The target is a DUF6968 domain-containing protein from Pseudoalteromonas, possibly just one domain of it: MILSEYVAINLSGEQNNMIIEVYSPEPDPLPGGDFRCKVRIQALNIDEFAYGVDALQAYCLSVKLLKIRLDEKQQEGWQFYFPGHLDHAIDFNDGYF

The starting design is a 63-residue minibinder: MRKRVYYAFLIDGKLVLAPGPNLISEATFKRLKEEATDDYYKVFDDDGEVYYVPIDDDEYLNL

A model of the two together, with the target as the first chain:
């Protein structure tokens, strides 16, 4: 499980603690023999899965899901920061993706 | 230039990603396809640059 803490600020200036969670890949509980990997960001109302033929594929797609959703939220006007460092917005596409 | 294609399904307001129908079990892909009621996309990933192409109904039926 990956857990990282940030601060997210929306267009209205509302400041939220943002915890990005990437869960360990798991067997899909439904039949098929495939795997799934959850991405959860409660502050952004994200609780979503990527699927794969094995654990690695599901995990790799979960990273793409994370990028997609962070890009989308940034385009909606969200800005992201390290806790205690609200003078410099994070660009997740620089160094993470 | 290498592009990766995978699929995005919108299921009850949630985004679900899956590889192509030949890269995951048929049962799982069909289930996700049937659960996506309104919107579905092909996702192109060109070395981290991601964009969406809507799947038309004819293409979707043939997945």

The site combines a target strand running from Asp47 to Gly52, a helical face carrying Gln57, Leu61, Lys64, Leu65 and Ile68, and a loop around Asp28 and Asp34. The binder's second strand pairs with the target strand, its Leu17 making backbone hydrogen bonds to target Phe49 and Tyr51, while binder Ile24, Ser25, Thr28 and Arg31 meet the loop. All structures and effects described here come from computation, with nothing measured in the lab. Every edit is to the binder, and each variant is built on and compared with the best design so far.

The first variant combines Pro19Ala, Lys42Ile and Tyr52Leu, and its predicted stability is about unchanged. Binder Ala19 gives up proline's packing against target Gly52, Gln57 and Leu61 but gains a backbone hydrogen bond to target Tyr51. Binder Leu52 settles against target Ile68, and Ile42 makes no lasting contact. These shifts bring no net benefit, so the starting design stays.

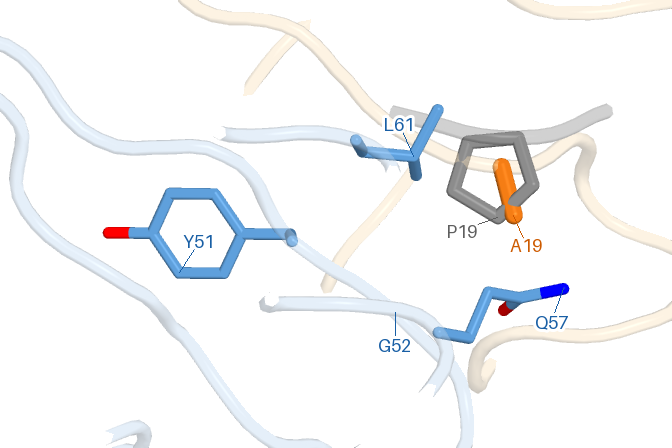
Pro19Ala near target Tyr51, Gly52, Gln57 and Leu61, with the old side chain gray, the new one orange and target residues blue. Dashes in these pictures mark polar contacts in a single prediction; a bond that most other predictions lack is treated as absent in the text.

Val16Met, Leu17Lys and Val50Trp together are expected to hurt badly. No reliable binding pose emerges, so there are no new contacts to read. Binder Leu17 had rested against target Ala50, Lys64 and Leu65, and a positive charge plausibly suits that spot poorly, though either other edit could be responsible.

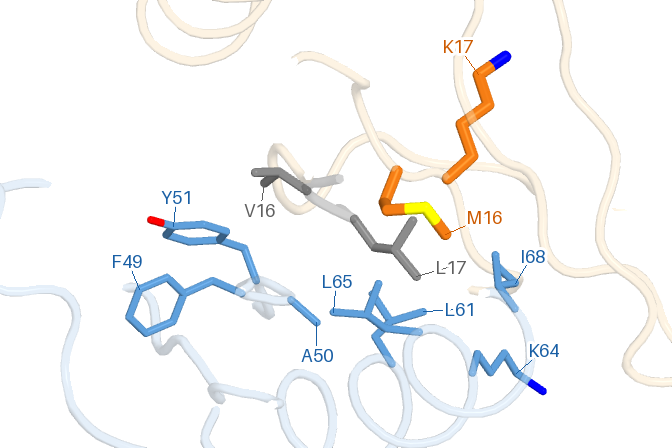
Leu17Lys and Val16Met laid onto the earlier pose, near target Ala50, Tyr51, Lys64 and Leu65.

Leu23Phe with Asp38Glu and Leu63Phe is predicted to stabilize the complex, and all three carry forward. Binder Leu23 only grazed target Val53 and Gln57, whereas the broader phenylalanine ring lies against Gln57. The other edited positions have no steady target contact, which makes the ring the likeliest contributor without proving it.

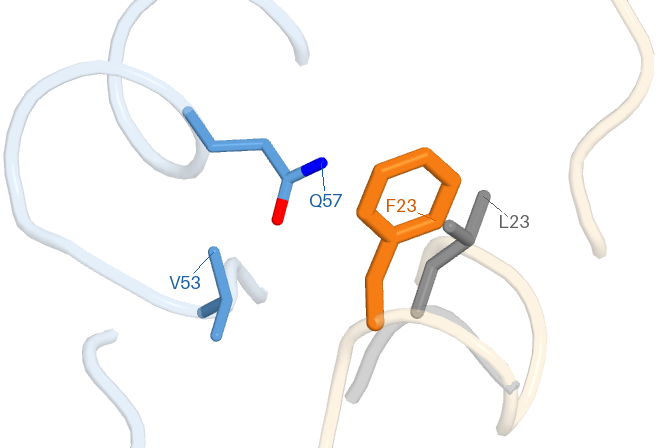
Leu23Phe beside target Val53 and Gln57.

A variant carrying Leu17Met, Ile24Arg and Ser25Lys is predicted to be strongly destabilizing. Binder Met17 keeps the strand pairing, and Lys25 forms a salt bridge to target Asp34. However, binder Arg24 abandons isoleucine's packing on target Asp34 and Gly52, and the bridge from binder Asp45 to target Lys64 disappears. The new charge pair apparently cannot repay the losses.

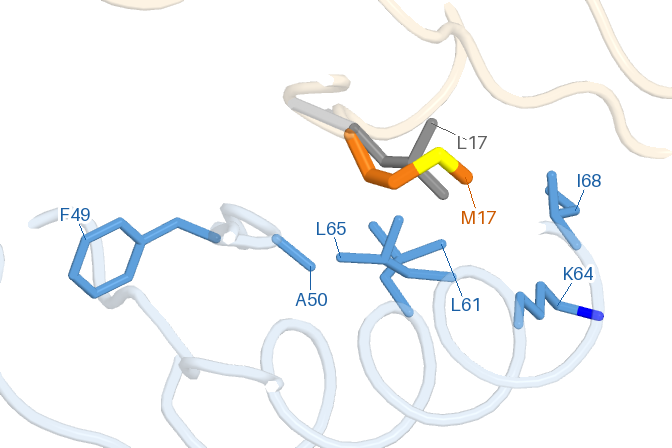
Leu17Met among target Phe49, Ala50, Leu65 and Ile68.

For Val16Phe, Ile24Val and Gly48Asp, the prediction is a large loss of stability, with no dependable pose. Previously, binder Val16 touched target Tyr51, Ile24 lay on target Asp34 and Gly52, and the Gly48 backbone bonded to target Lys67. Any of these could be disturbed.

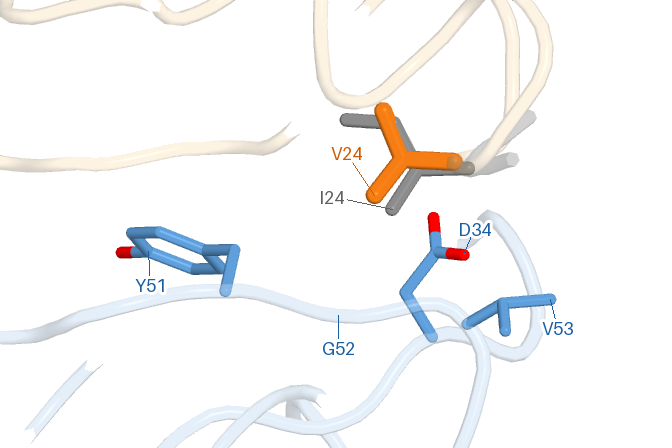
Ile24Val near target Asp34, Tyr51, Gly52 and Val53.

Combining Val16Ile, Arg31Ile and Asp45Ala is expected to hurt severely, and the binder cannot be placed with confidence. The edits remove the charges behind the salt bridges from binder Arg31 to target Asp28 and binder Asp45 to target Lys64. That may matter, but so may the extra bulk at position 16.

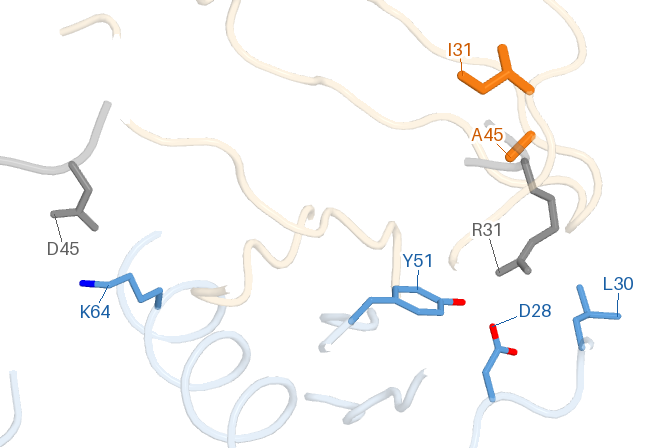
Arg31Ile and Asp45Ala laid onto the earlier pose, with target Asp28, Leu30, Tyr51 and Lys64.

Thr28Trp alone is predicted to destabilize the complex greatly. The binder's threonine hydrogen-bonded to target Asp34, while tryptophan instead spreads over target Asp34, Tyr51 and Gly52. Binder Ile24 also loses target Asp34, and Phe23 loses target Gln57. A small hydrogen-bond donor seems to suit this carboxylate better than a bulky ring that unsettles its neighbours.

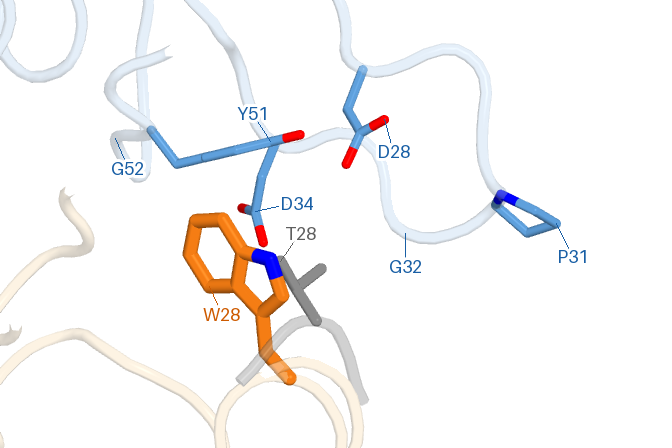
Thr28Trp near target Asp34, Tyr51 and Gly52.

Leu15Tyr, Phe23Trp and Asp45Asn as a group are expected to hurt. Binder Tyr15 keeps its backbone bond to target Glu48 but leaves target Leu65. Binder Trp23 only brushes target Val53 and Gln57, and neutral Asn45 loses the salt bridge to target Lys64. Each edit gives something up, so the cost cannot be assigned to one.

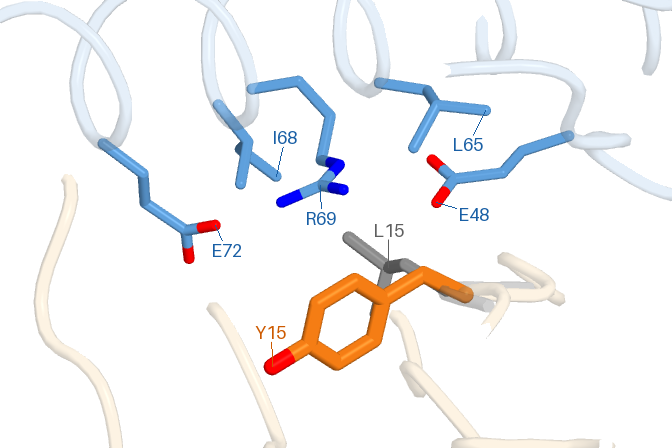
Leu15Tyr with target Glu48, Leu65 and Arg69.

With Pro19Leu, Ile24Met and Arg31Phe, the complex is predicted to be much less stable, and its geometry is uncertain. Binder positions 19 and 24 both lay against target Gly52, where differently shaped side chains may fit poorly. Phenylalanine also cannot replace arginine's charge pairing with target Asp28.

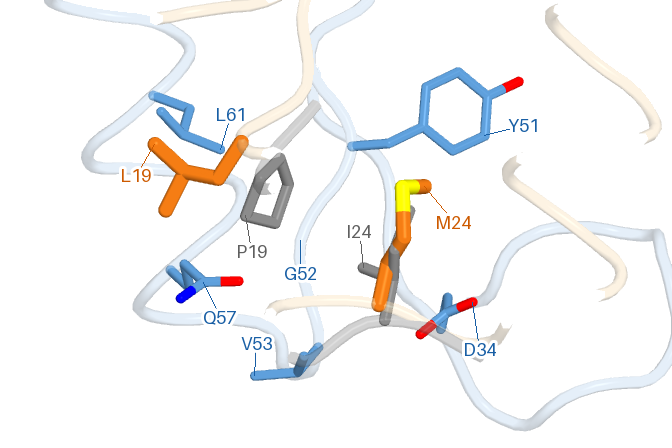
Pro19Leu and Ile24Met near target Asp34, Tyr51, Gly52 and Gln57.

Ile24Lys, Thr28Asn and Asp45Glu are expected to hurt a great deal. Binder Glu45 preserves the salt bridge to target Lys64, but the hold on target Asp34 loosens: binder Lys24 shifts to target Val53, Asn28 fails to keep threonine's hydrogen bond, and Ser25 loses its backbone bond. Disruption around that aspartate is the likely cause.

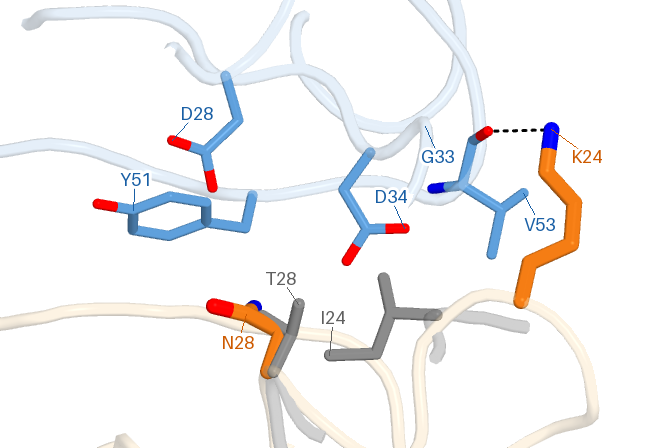
Ile24Lys and Thr28Asn near target Asp34, Tyr51 and Val53, with the old binder laid onto the new pose.

Leu15Tyr by itself is predicted to be sharply destabilizing. Here the tyrosine retains leucine's contacts, reaches target Ile68 and hydrogen-bonds to target Glu72. Meanwhile binder Lys14 loses its bond to the target Asp47 backbone, and binder Phe23 leaves target Gln57. Accommodating the ring may shift the binder at a cost greater than the local gain.

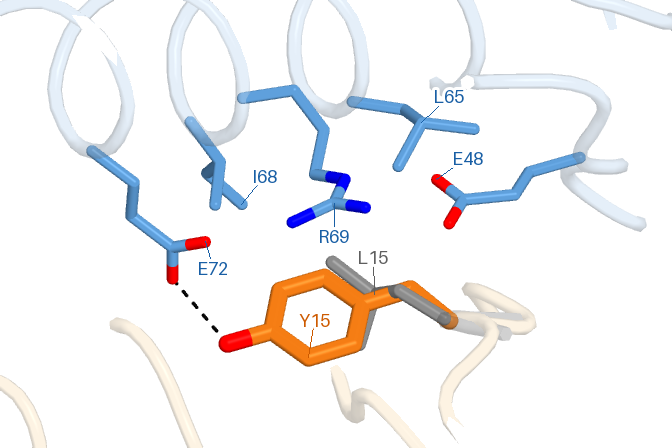
Leu15Tyr with target Leu65, Ile68, Arg69 and Glu72.

Pro19Ala by itself is expected to help, and it joins the best design so far. Proline has no backbone NH to donate, whereas alanine does. Binder Ala19 bonds to the target Tyr51 backbone while still touching target Gln57, and binder Phe23 now also rests on target Val53. Extended strand pairing probably explains the gain. In the first variant, the accompanying edits or the absence of Phe23 may have masked it.

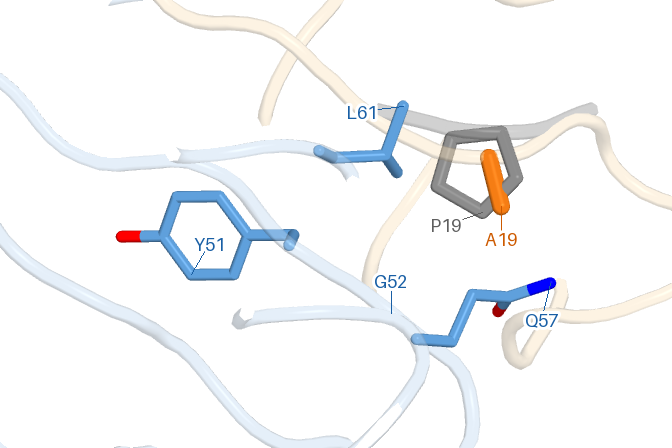
Pro19Ala beside target Tyr51, Gly52, Gln57 and Leu61.

Leu17Ile, Ile24Tyr and Ser25Glu bring a steep predicted drop in stability and leave no trustworthy pose. Binder Ser25 had hydrogen-bonded to target Asp34, which a glutamate would tend to repel. Branching at position 17 or a ring at 24 could also spoil the earlier packing.

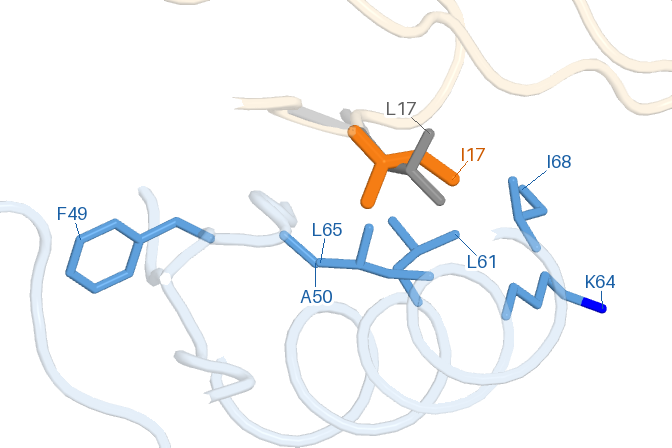
Leu17Ile among target Phe49, Ala50, Lys64 and Leu65.

Arg4Pro, Tyr7Phe and Leu10Pro together are predicted to stabilize the complex, and all are kept. None of the new residues steadily touches the target, so direct contacts do not explain this. Removing binder Arg4 from near target Lys64 may ease repulsion. Elsewhere, binder Lys42 gains a salt bridge to target Glu72 and Phe44 meets target Ile68, while binder Asp45 loses its bridge to target Lys64.

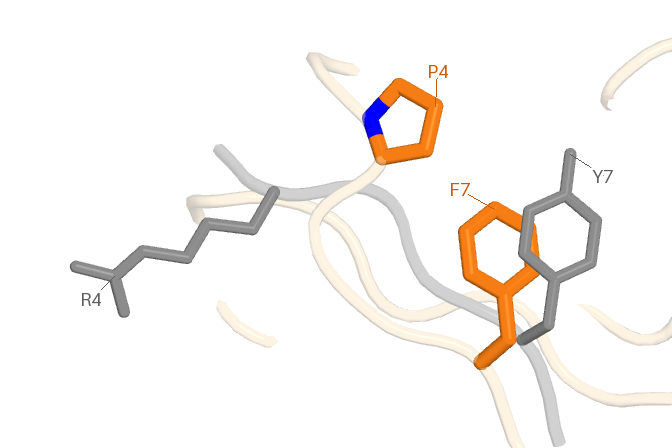
Arg4Pro and Tyr7Phe, with the old binder laid onto the new pose and no target residue close enough to draw.

On its own, Ile24Met is expected to hurt. Methionine still touches target Asp34 but loses target Gly52, and neighbouring binder Phe23 comes away from target Val53 and Gln57. The stiffer, branched isoleucine seems to hold this binder loop in place better than a flexible chain of similar size.

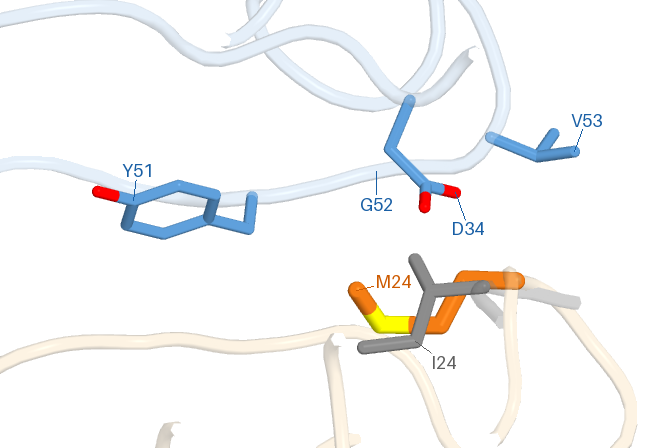
Ile24Met near target Asp34, Gly52 and Val53.

The variant with Tyr6Phe, Lys14Met and Ala19Gly is predicted to destabilize the complex heavily. Binder Phe6 keeps target Leu61 and Lys64, and Gly19 keeps the backbone bond to target Tyr51. Binder Met14 touches target Asn45 and Glu48 but cannot donate lysine's hydrogen bond to target Asp47, and the bridge from binder Lys42 to target Glu72 goes too. These polar losses and glycine's flexibility could each contribute.

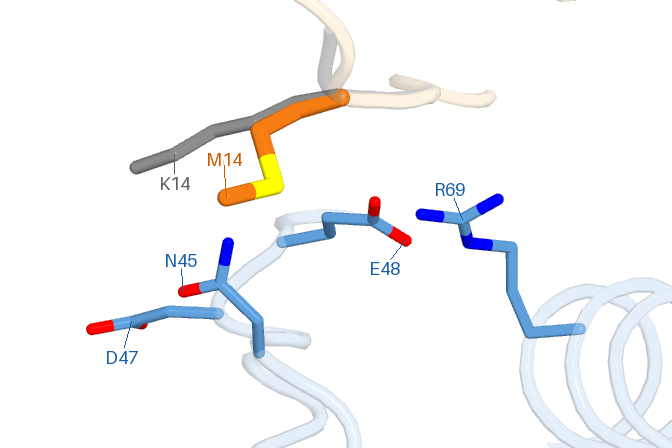
Lys14Met with target Asn45, Asp47, Glu48 and Arg69.

Gly13Tyr, Val16Asn and Phe23Tyr are expected to do substantial harm, and no convincing pose is found. The edits add polarity where binder Val16 met target Tyr51 and binder Phe23 met target Val53 and Gln57. Replacing a loop glycine may also strain the binder's backbone.

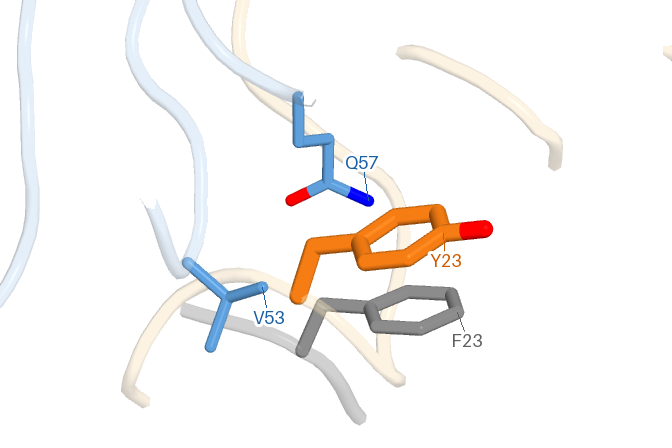
Phe23Tyr laid onto the earlier pose, beside target Val53 and Gln57.

Val16Leu with Phe23Leu and Lys42Arg is predicted to be highly destabilizing, again without a reliable pose. The edits are chemically mild, but they reshape the side chains that met target Tyr51, Val53, Gln57 and Glu72. Preserving charge and hydrophobicity appears insufficient, though the responsible edit is unknown.

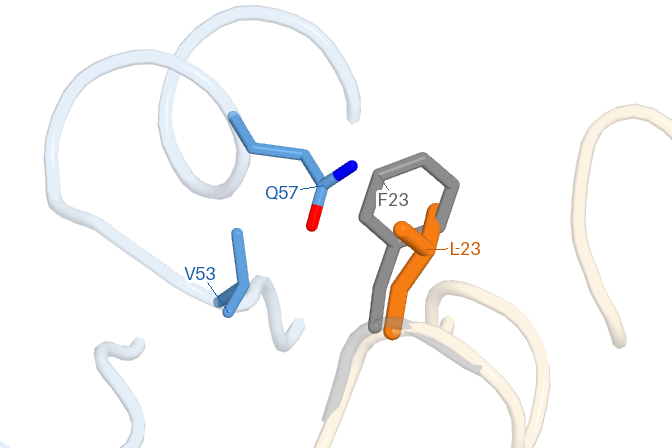
Phe23Leu beside target Val53 and Gln57.

The best design overall carries Arg4Pro, Tyr7Phe, Leu10Pro, Pro19Ala, Leu23Phe, Asp38Glu and Leu63Phe, and is predicted to form a far more stable complex than the starting design. Its sequence is: MRKPVYFAFPIDGKLVLAAGPNFISEATFKRLKEEATEDYYKVFDDDGEVYYVPIDDDEYLNF

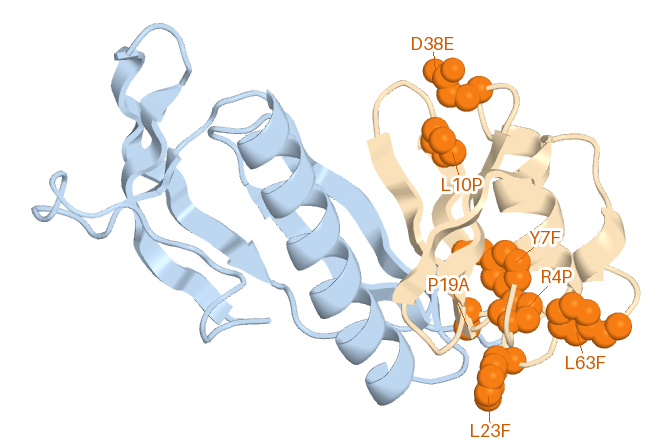
The whole final complex, with the target pale blue, the binder pale orange and side chains that differ from the start as orange spheres.

Against this target, the predictions favor a binder strand that pairs with target Phe49 and Tyr51 through Leu17, extended by a small residue with a free backbone NH, alanine, at position 19. Along that strand they favor a hydrogen-bond donor at Lys14 and aliphatic side chains at Leu15, Val16 and Leu17. Every variant that replaces binder Val16 lacks a reliable pose, although none changes it alone.

Around target Asp34, the preferred binder residues are a branched hydrophobe at Ile24 and small hydroxyl side chains at Ser25 and Thr28. Binder Phe23 covers target Val53 and Gln57, Tyr6 and Phe44 rest on the helical face, and Arg31 and Lys42 supply positive partners for target Asp28 and Glu72, though none of these is tested in isolation. The clearest things to avoid in the binder are tyrosine at 15, tryptophan at 28 and methionine at 24, each predicted to hurt by itself. More broadly, the predictions favor keeping the strand pairing and the hydrogen bonds to target Asp34 intact over adding contact with bulkier side chains.